# A nanobody against a flatworm ubiquitin-like domain-containing protein

The target was a ubiquitin-like domain-containing protein from the flatworm Macrostomum lignano.

Target sequence: MKLTILYLSKKTAIECTEDSYELLATKVAQEIGVPIAYQKLIYKGKSLHPGSLTEQGLKNNEKVMLIGSKAMDQSEADALSSIESIEKSIADLEIRLEIIREEFSDYSQGFVPTDLRHVFLRALTKRAASITSDAESCRSSLVALLGRSTSEFANRIRERRRNSLKLLDSLQAKAESLLADLLDDDEQATNSEAEDCTLD

Starting nanobody: QVQLQESGGGLVQAGGSLRLSCAASGSLSSRTIMGWYRQAPGKEREQVAGILPGGSTFYADSVKGRFTISRDNDTVYLQMNSLKPEDTAVYYCAAYPLRGGRSYDSNYYWGQGTQVTVSS

Predicted starting complex, target first:
């Protein structure tokens, strides 16, 4: 399949040996210099998406418009690095919270040895509180990502920021609910025996 | 079936240091409580230190500030500093897998013990 890519008033002929968006995007990155992550390929007013190009209506010898930057400036690179780091941190917090919930389920079912129940419950409480603190740190970092640019890159960063804030809201609500349950159990456990060891 | 093997015991003068290691013969889940217990002659086995799922540690009051427990995968360590004659005991590694399920209780998995002797 031969295509003409229109980019900033230039025409570039690209040949795809397979009916694949991914191959097209790779060749566009190689020959035109717009990174795959920044490409927007427009065919007859619609964005192309991954998968079969012919199923999206693309035919041989047709024109596709490319929108995107060839180079990422330092400000854009910093923003991308920051949002990626924050997204990874949020994913880690979600995993940590789920582990704590599983451990609390083990505690609630009586699987924790009697002599360790007090230190176990206090450790879960400390870890859940740490999640709340770390989530607030992530929120502060997301707020600091505000830029004034109206570029397509900046719009994508704002969307990822918005999605991350939604995830943090959900995570913090879950962590606060868990903390409430842990504190209720700690009040009951205060009347327990076997406090020979203390959490460090 | 998990088997625990302690190492690093021996004879040391008061004020000295030893590092105990415990290796598991099988894979332990991250949801396993690991710890160290000790039994001195004529005394009951007592808890020394433990490390919980997620990495939180706890210590007996008699060893706090002198002993440090740590874990690297399926190996648990006990760094013992400022040793006293009262620390003389057989030290046992213990593992308690939290199953989160409906299995019948398994007991603690225990090592065979390693002797620590602290001379005055």
């Amino acid at each position: 399949m031969k295509l003409t890519i229109l980019y900033l008033s230039k025409k570039t002929a690209i040949e795809c040996t397979e009916d694949s968006y991914e191959l097209l995007a790779t060749k566009v990155a190689q020959e035109i210099g717009v990174p795959i992550a920044y490409q927007k390929l427009i065919y007859k007013g619609k964005s192309l998406h991954p998968g079969s190009l012919t199923e999206q209506g693309l035919k041989n010898n047709e024109k596709v418009m490319l929108i995107g930057s060839k180079a990422m400036d330092q400000s854009e690179a910093d923003a991308l690095s920051s949002i990626e780091s924050i997204e990874k941190s949020i994913a880690d917090l979600e995993i940590r919270l789920e582990i704590i919930r599983e451990e609390f389920s083990d505690y609630s079912q009586g699987f924790v040895p009697t002599d360790l129940r007090h230190v176990f419950l206090r450790a879960l409480t400390k870890r859940a509180a740490s999640i709340t603190s770390d989530a607030e740190s992530c929120r502060s970092s997301l707020v600091a990502l505000l830029g004034r640019s109206t570029s397509e890159f900046a719009n994508r960063i704002r969307e990822r920021r918005r999605n991350s804030l939604k995830l943090l809201d959900s995570l913090q609500a879950k962590a606060e609910s868990l903390l409430a349950d842990l504190l209720d159990d700690d009040e009951q456990a205060t009347n327990s025996e076997a406090e020979d060891c203390t959490l460090d | 079936q998990v088997q625990l093997q302690e190492s690093g015991g021996g004879l040391v003068q008061a004020g000295g240091s030893l590092r105990l290691s415990c290796a598991a013969s099988g894979s332990l889940s991250s949801r396993t409580i690991m710890g160290w217990y000790r039994q001195a002659p004529g005394k009951e086995r007592e808890q020394v230190a433990g490390i919980l799922p997620g990495g939180s540690t706890f210590y007996a009051d008699s060893v706090k500030g002198r002993f440090t427990i740590s874990r690297d995968n399926d190996t648990v360590y006990l760094q013992m500093n400022s040793l006293k004659p009262e620390d003389t005991a057989v030290y046992y590694c213990a593992a308690y897998p939290l199953r989160g399920g409906r299995s019948y209780d398994s007991n603690y998995y225990w090592g065979q013990g390693t002797q620590v002797t602290v001379s005055s």

Residues are numbered sequentially along each chain, not by an antibody scheme. The target site comprised two helical stretches and their connecting loop, with some contacts to the C-terminal tail. One helix presented acidic Glu102, Glu103 and Asp106. The loop's Phe111, Val112 and Pro113 joined Leu116, Val119 and Phe120 of the other helix in a hydrophobic surface, with Asp115 alongside.

All structures were predicted, and each edit's effect was judged from the computed interface rather than measured. Every mutant was compared with the parent sequence, meaning the best design up to that point.

1. Ile33Leu in CDR1 was combined with Phe58Asn in CDR2. Ile33 had rested on target Leu116 and Phe120, and Phe58 on target Leu116, Val119 and Cys197. The mutant ranked higher and became the parent sequence. In a shifted pose, Leu33 kept the same partners, Asn58 hydrogen-bonded to the backbone of target Asp115, and framework Tyr37 and Gln47 also bonded to that aspartate. This polar network may have outweighed the lost aromatic packing, although neither edit was tested alone.

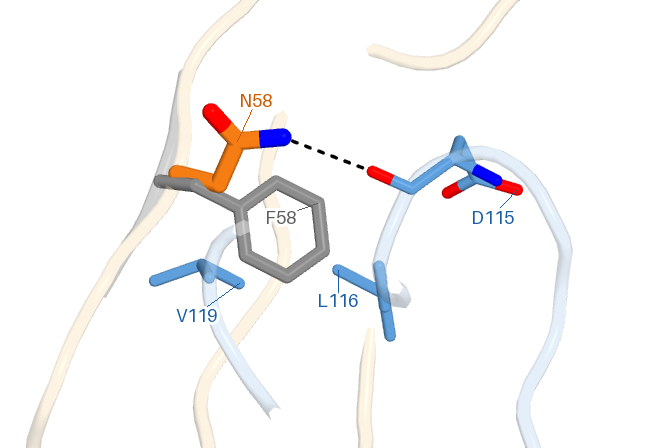
Phe58Asn near target Asp115, Leu116 and Val119 (blue), with the old side chain (gray) overlaid on the pose of the new one (orange). These views use one predicted model apiece and draw its polar contacts as dashes; the description keeps to bonds found in a majority of the models.

2. Tyr96Phe removed the hydroxyl from a CDR3 ring that lay against target Pro113 and Leu116. The edit was computed to be favorable and was carried forward. Phe96 retained both contacts, while binder Gly101 gained a backbone-to-backbone hydrogen bond with target Glu102. A plain ring probably suited these nonpolar neighbors, since burying an unpaired hydroxyl is costly.

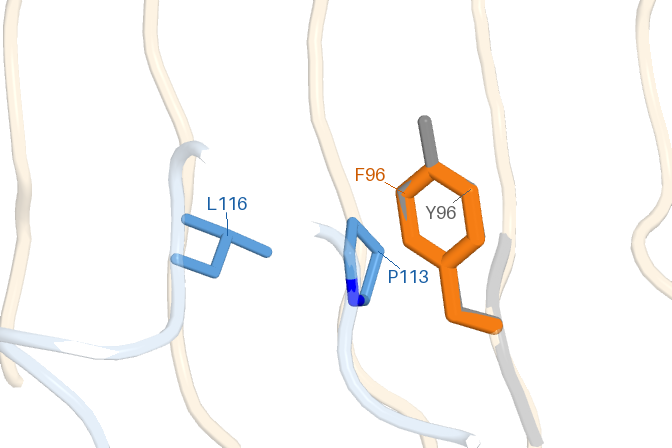
Tyr96Phe beside target Pro113 and Leu116.

3. Arg99Pro altered a CDR3 residue whose backbone hydrogen-bonded to target Asp106. This mutant ranked far lower and was discarded, with no reliable pose to inspect. Proline lacks an amide hydrogen and restricts the backbone, so it may have broken that bond or distorted the loop.

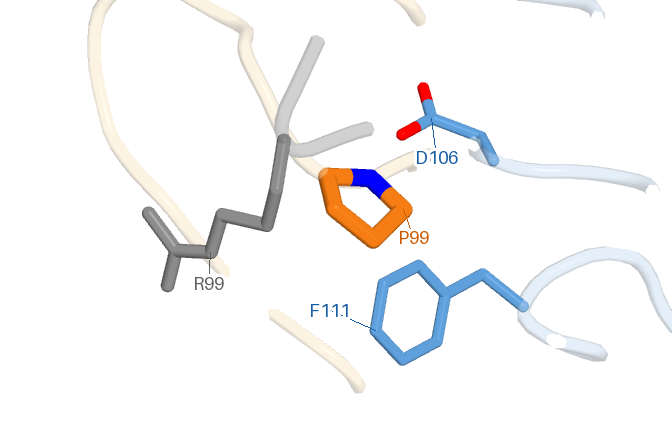
Arg99Pro with target Asp106 and Phe111.

4. Leu33Ala and Phe96Ser shortened two binder side chains that together covered target Pro113, Leu116 and Phe120. The pair was predicted to destabilize the complex severely and was dropped. The nanobody could no longer be placed with confidence, plausibly because alanine and serine left too much hydrophobic surface uncovered.

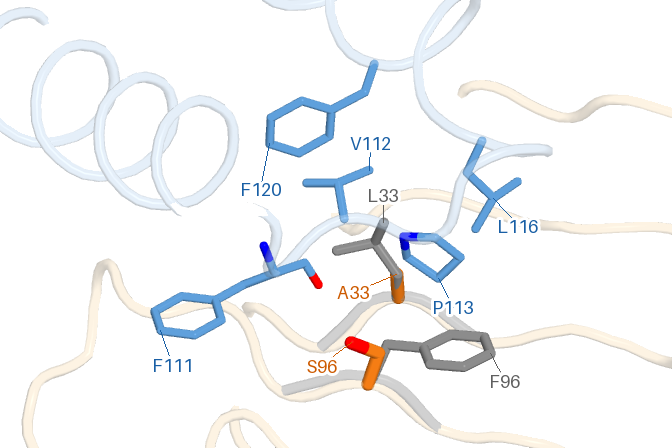
Leu33Ala and Phe96Ser overlaid on the earlier pose, near target Pro113, Leu116 and Phe120.

5. Ser103Gly removed a CDR3 side chain that only grazed target Gln109 and Phe111. The ranking was essentially unchanged, and the parent sequence was retained. Glycine made the same marginal contacts, suggesting that the serine hydroxyl had contributed little.

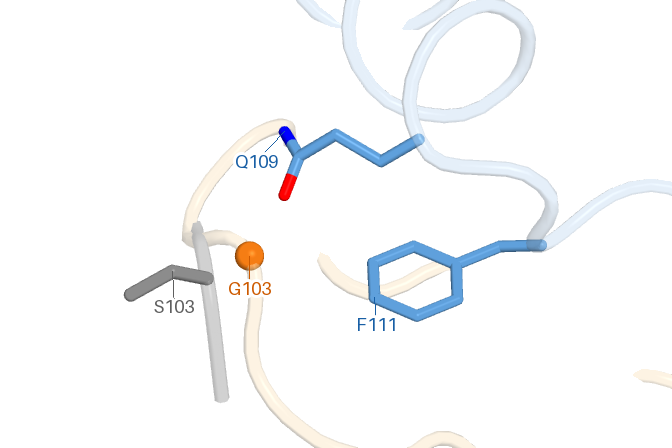
Ser103Gly near target Gln109 and Phe111.

6. Leu33Phe was paired with Ser106Met in CDR3. The leucine had sat against target Leu116 and Phe120, while the serine had brushed target Phe111. Computed to be strongly unfavorable, the mutant was set aside. No dependable pose emerged. An aromatic ring may have crowded position 33, but the methionine could also have been responsible.

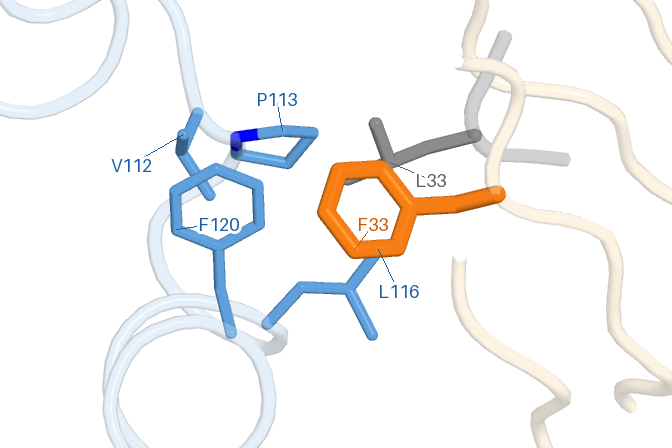
Leu33Phe among target Val112, Pro113, Leu116 and Phe120.

7. Ser56Glu in CDR2 and Tyr104Gly in CDR3 changed two peripheral residues. The serine had lightly touched target Val119 and Ala123, and the tyrosine target Phe111. The mutant ranked better, and both edits entered the parent sequence. Glu56 now leaned on target Ala123, while Gly104 stayed at the margin. Binder Gly101 gained a backbone hydrogen bond to target Ser105, and binder Arg31 moved its salt bridge from target Glu102 to Glu103, approaching the like-charged Arg127. Added packing or a more flexible CDR3 could have explained the gain.

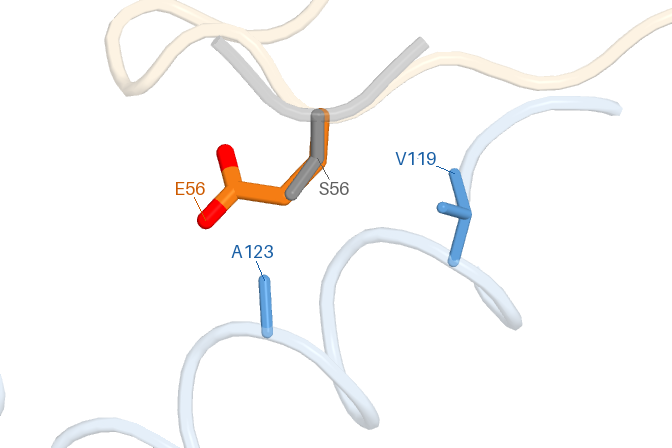
Ser56Glu beside target Val119 and Ala123.

8. Gly50Ala and Gly101Ser gave side chains to two binder glycines. Gly50 had scarcely reached target Leu116, whereas the Gly101 backbone had hydrogen-bonded to target Glu102, Ser105, Asp106 and Gln109. The combination ranked lower and was not kept. Ala50 packed against Leu116, but Ser101 made no persistent contact, and framework Gln47 lost hold of target Asp115. Glycine at 101 probably allowed a close backbone approach, though the two edits were not separated.

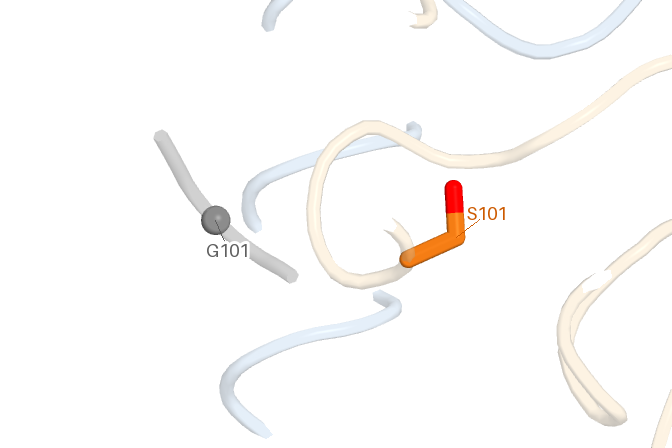
Gly101Ser, with the old binder overlaid on the new pose and no target residue near enough to draw.

9. Phe96Leu exchanged the ring lying on target Pro113 and Leu116 for a branched aliphatic group. The edit was computed to be highly unfavorable and was rejected. Leu96 reached Pro113 but not Leu116, and framework Tyr37 lost its packing against target Asp115. Hydrophobicity alone seemed insufficient here, with the breadth of a ring needed to span both partners.

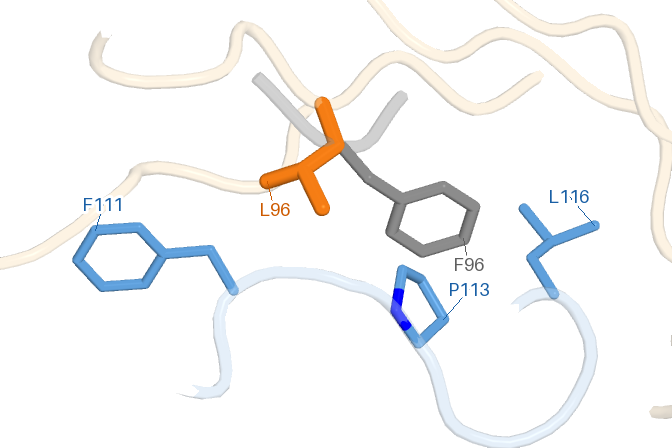
Phe96Leu with target Phe111, Pro113 and Leu116.

10. Arg102Gly and Asp105Gly removed opposite charges from CDR3. The arginine's backbone had bonded to target Gln109, and the aspartate had skimmed target Phe111. The predicted effect was neutral, so the parent sequence stood. Gly105 remained marginal, and binder residues 101 and 102 lost their bonds to target Gln109, the former also losing target Ser105. Those bonds were apparently dispensable, or their loss was offset.

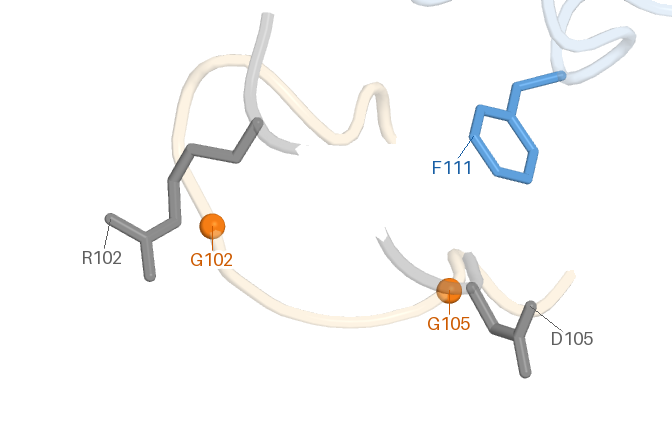
Arg102Gly and Asp105Gly near target Phe111, with the old binder overlaid on the new pose.

11. Leu52Phe enlarged a CDR2 residue seated on target Val119 and Phe120, while Asp105Leu replaced the binder aspartate at the edge of target Phe111. The mutant ranked much worse and was abandoned. Its pose was too uncertain to interpret. Since position 105 had tolerated glycine, crowding at 52 was a reasonable suspicion, but leucine at 105 could not be cleared.

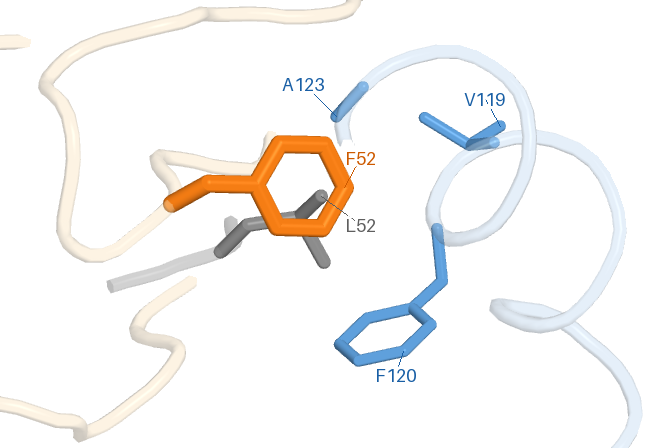
Leu52Phe near target Val119, Phe120 and Ala123.

12. Asn58Asp was introduced together with Phe96Leu. Asn58 had bonded to the backbone of target Asp115 and touched Val119, while Phe96 had bridged target Pro113 and Leu116. A large destabilization was predicted, and neither edit was kept. There was no trustworthy pose. A carboxylate might have been repelled by Asp115, but Phe96Leu alone had already ranked far lower, leaving the aspartate's effect unknown.

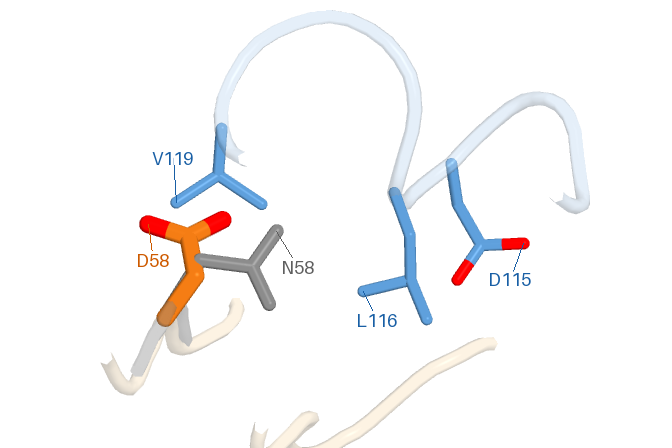
Asn58Asp overlaid on the earlier pose, beside target Asp115, Leu116 and Val119.

13. Leu52Met was combined with Arg99Ser. The leucine had contacted target Val119 and Phe120, and the arginine had lain on target Phe111 with its backbone bonded to Asp106. This mutant ranked worse, leaving the parent sequence in place. Met52 additionally reached target Leu116 and Ala123, and Ser99 added a side-chain bond to Asp106. Elsewhere, binder Gln47 and Gly101 lost hydrogen bonds to target Asp115 and Ser105, respectively. These mixed changes did not clearly explain the decline.

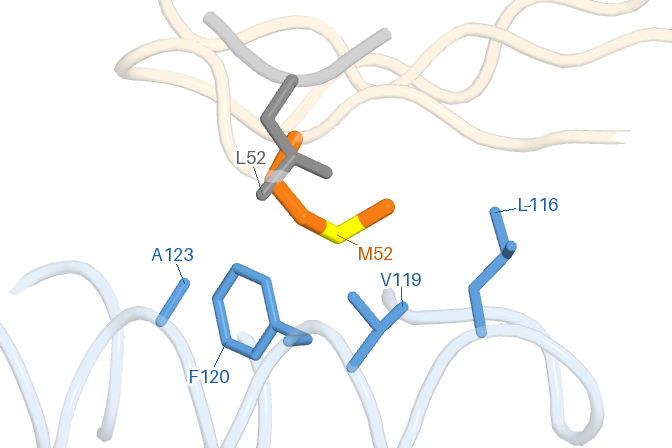
Leu52Met among target Leu116, Val119, Phe120 and Ala123.

14. Leu98Ser placed a small polar group where a CDR3 leucine had nestled against target Glu103, Asp106 and Phe120. The edit was predicted to destabilize the complex greatly and was discarded. Ser98 hydrogen-bonded to Asp106, but the packing vanished, along with CDR3 backbone bonds to target Ser105 and Gln109. The new bond probably could not repay the loss of buried nonpolar surface.

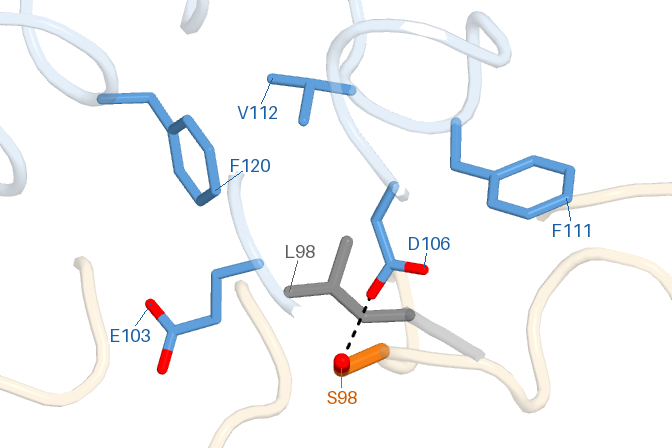
Leu98Ser with target Glu103, Asp106 and Phe120.

15. Leu52Tyr put a phenol in place of the leucine on target Val119 and Phe120. The mutant ranked far lower and was not adopted. Tyr52 hydrogen-bonded to target Glu103 and Arg127 and touched Phe120 and Ala123, while binder Glu56 gained salt bridges to target Arg122 and Lys126. However, position 52 no longer met Val119, and binder Gln47, Gly101 and Arg102 lost hydrogen bonds. Accommodating the ring may have disturbed the wider fit.

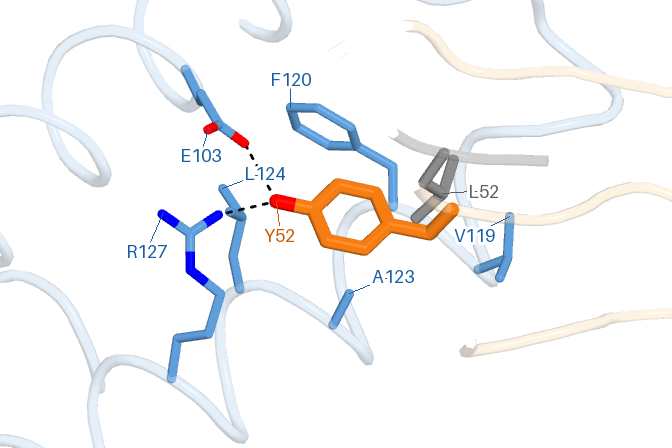
Leu52Tyr among target Glu103, Val119, Phe120, Ala123 and Arg127.

16. Leu33Lys introduced a positive charge where leucine had met target Leu116 and Phe120. The edit was computed to be very unfavorable, and the parent sequence was kept. The prediction settled on no credible arrangement, probably because these nonpolar partners offered nothing to compensate a buried charge.

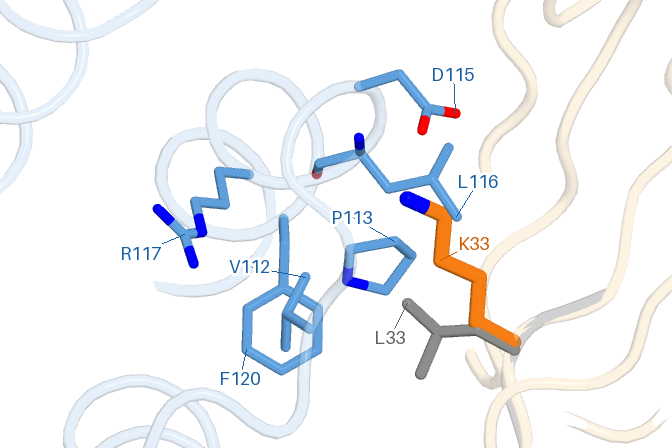
Leu33Lys overlaid on the earlier pose, near target Pro113, Leu116 and Phe120.

The best design was mutant 7, carrying Ile33Leu, Ser56Glu, Phe58Asn, Tyr96Phe and Tyr104Gly. It ranked far higher than the starting nanobody, and its interface was predicted with moderate confidence.

Final nanobody: QVQLQESGGGLVQAGGSLRLSCAASGSLSSRTLMGWYRQAPGKEREQVAGILPGGETNYADSVKGRFTISRDNDTVYLQMNSLKPEDTAVYYCAAFPLRGGRSGDSNYYWGQGTQVTVSS

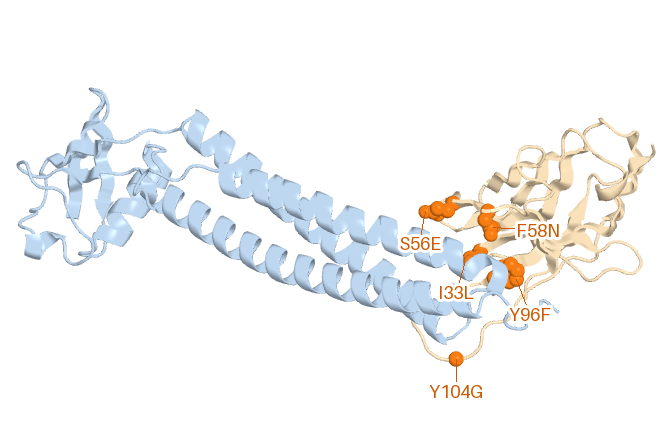
The final complex, with the target pale blue, the binder pale orange and side chains that differ from the start as orange spheres.

Overall, the predictions favored a closely fitted hydrophobic core: binder leucines at 33, 52 and 98 around target Phe120, and Phe96 across target Pro113 and Leu116. Polar contacts flanked it, with binder Tyr37, Gln47 and Asn58 addressing target Asp115, and the backbone of CDR3 residues 99 to 101 meeting target Asp106. Binder Glu56 and Gly104 were favored as a pair, while binder positions 102, 103 and 105 accepted glycine without benefit.

The predictions disfavored lysine at binder position 33, tyrosine at 52, leucine at 96, serine at 98 and proline at 99. Paired edits also cautioned, less conclusively, against resizing Leu33, otherwise replacing Leu52 or giving Gly101 a side chain. Extra hydrogen bonds and salt bridges did not make up for an altered core in these models.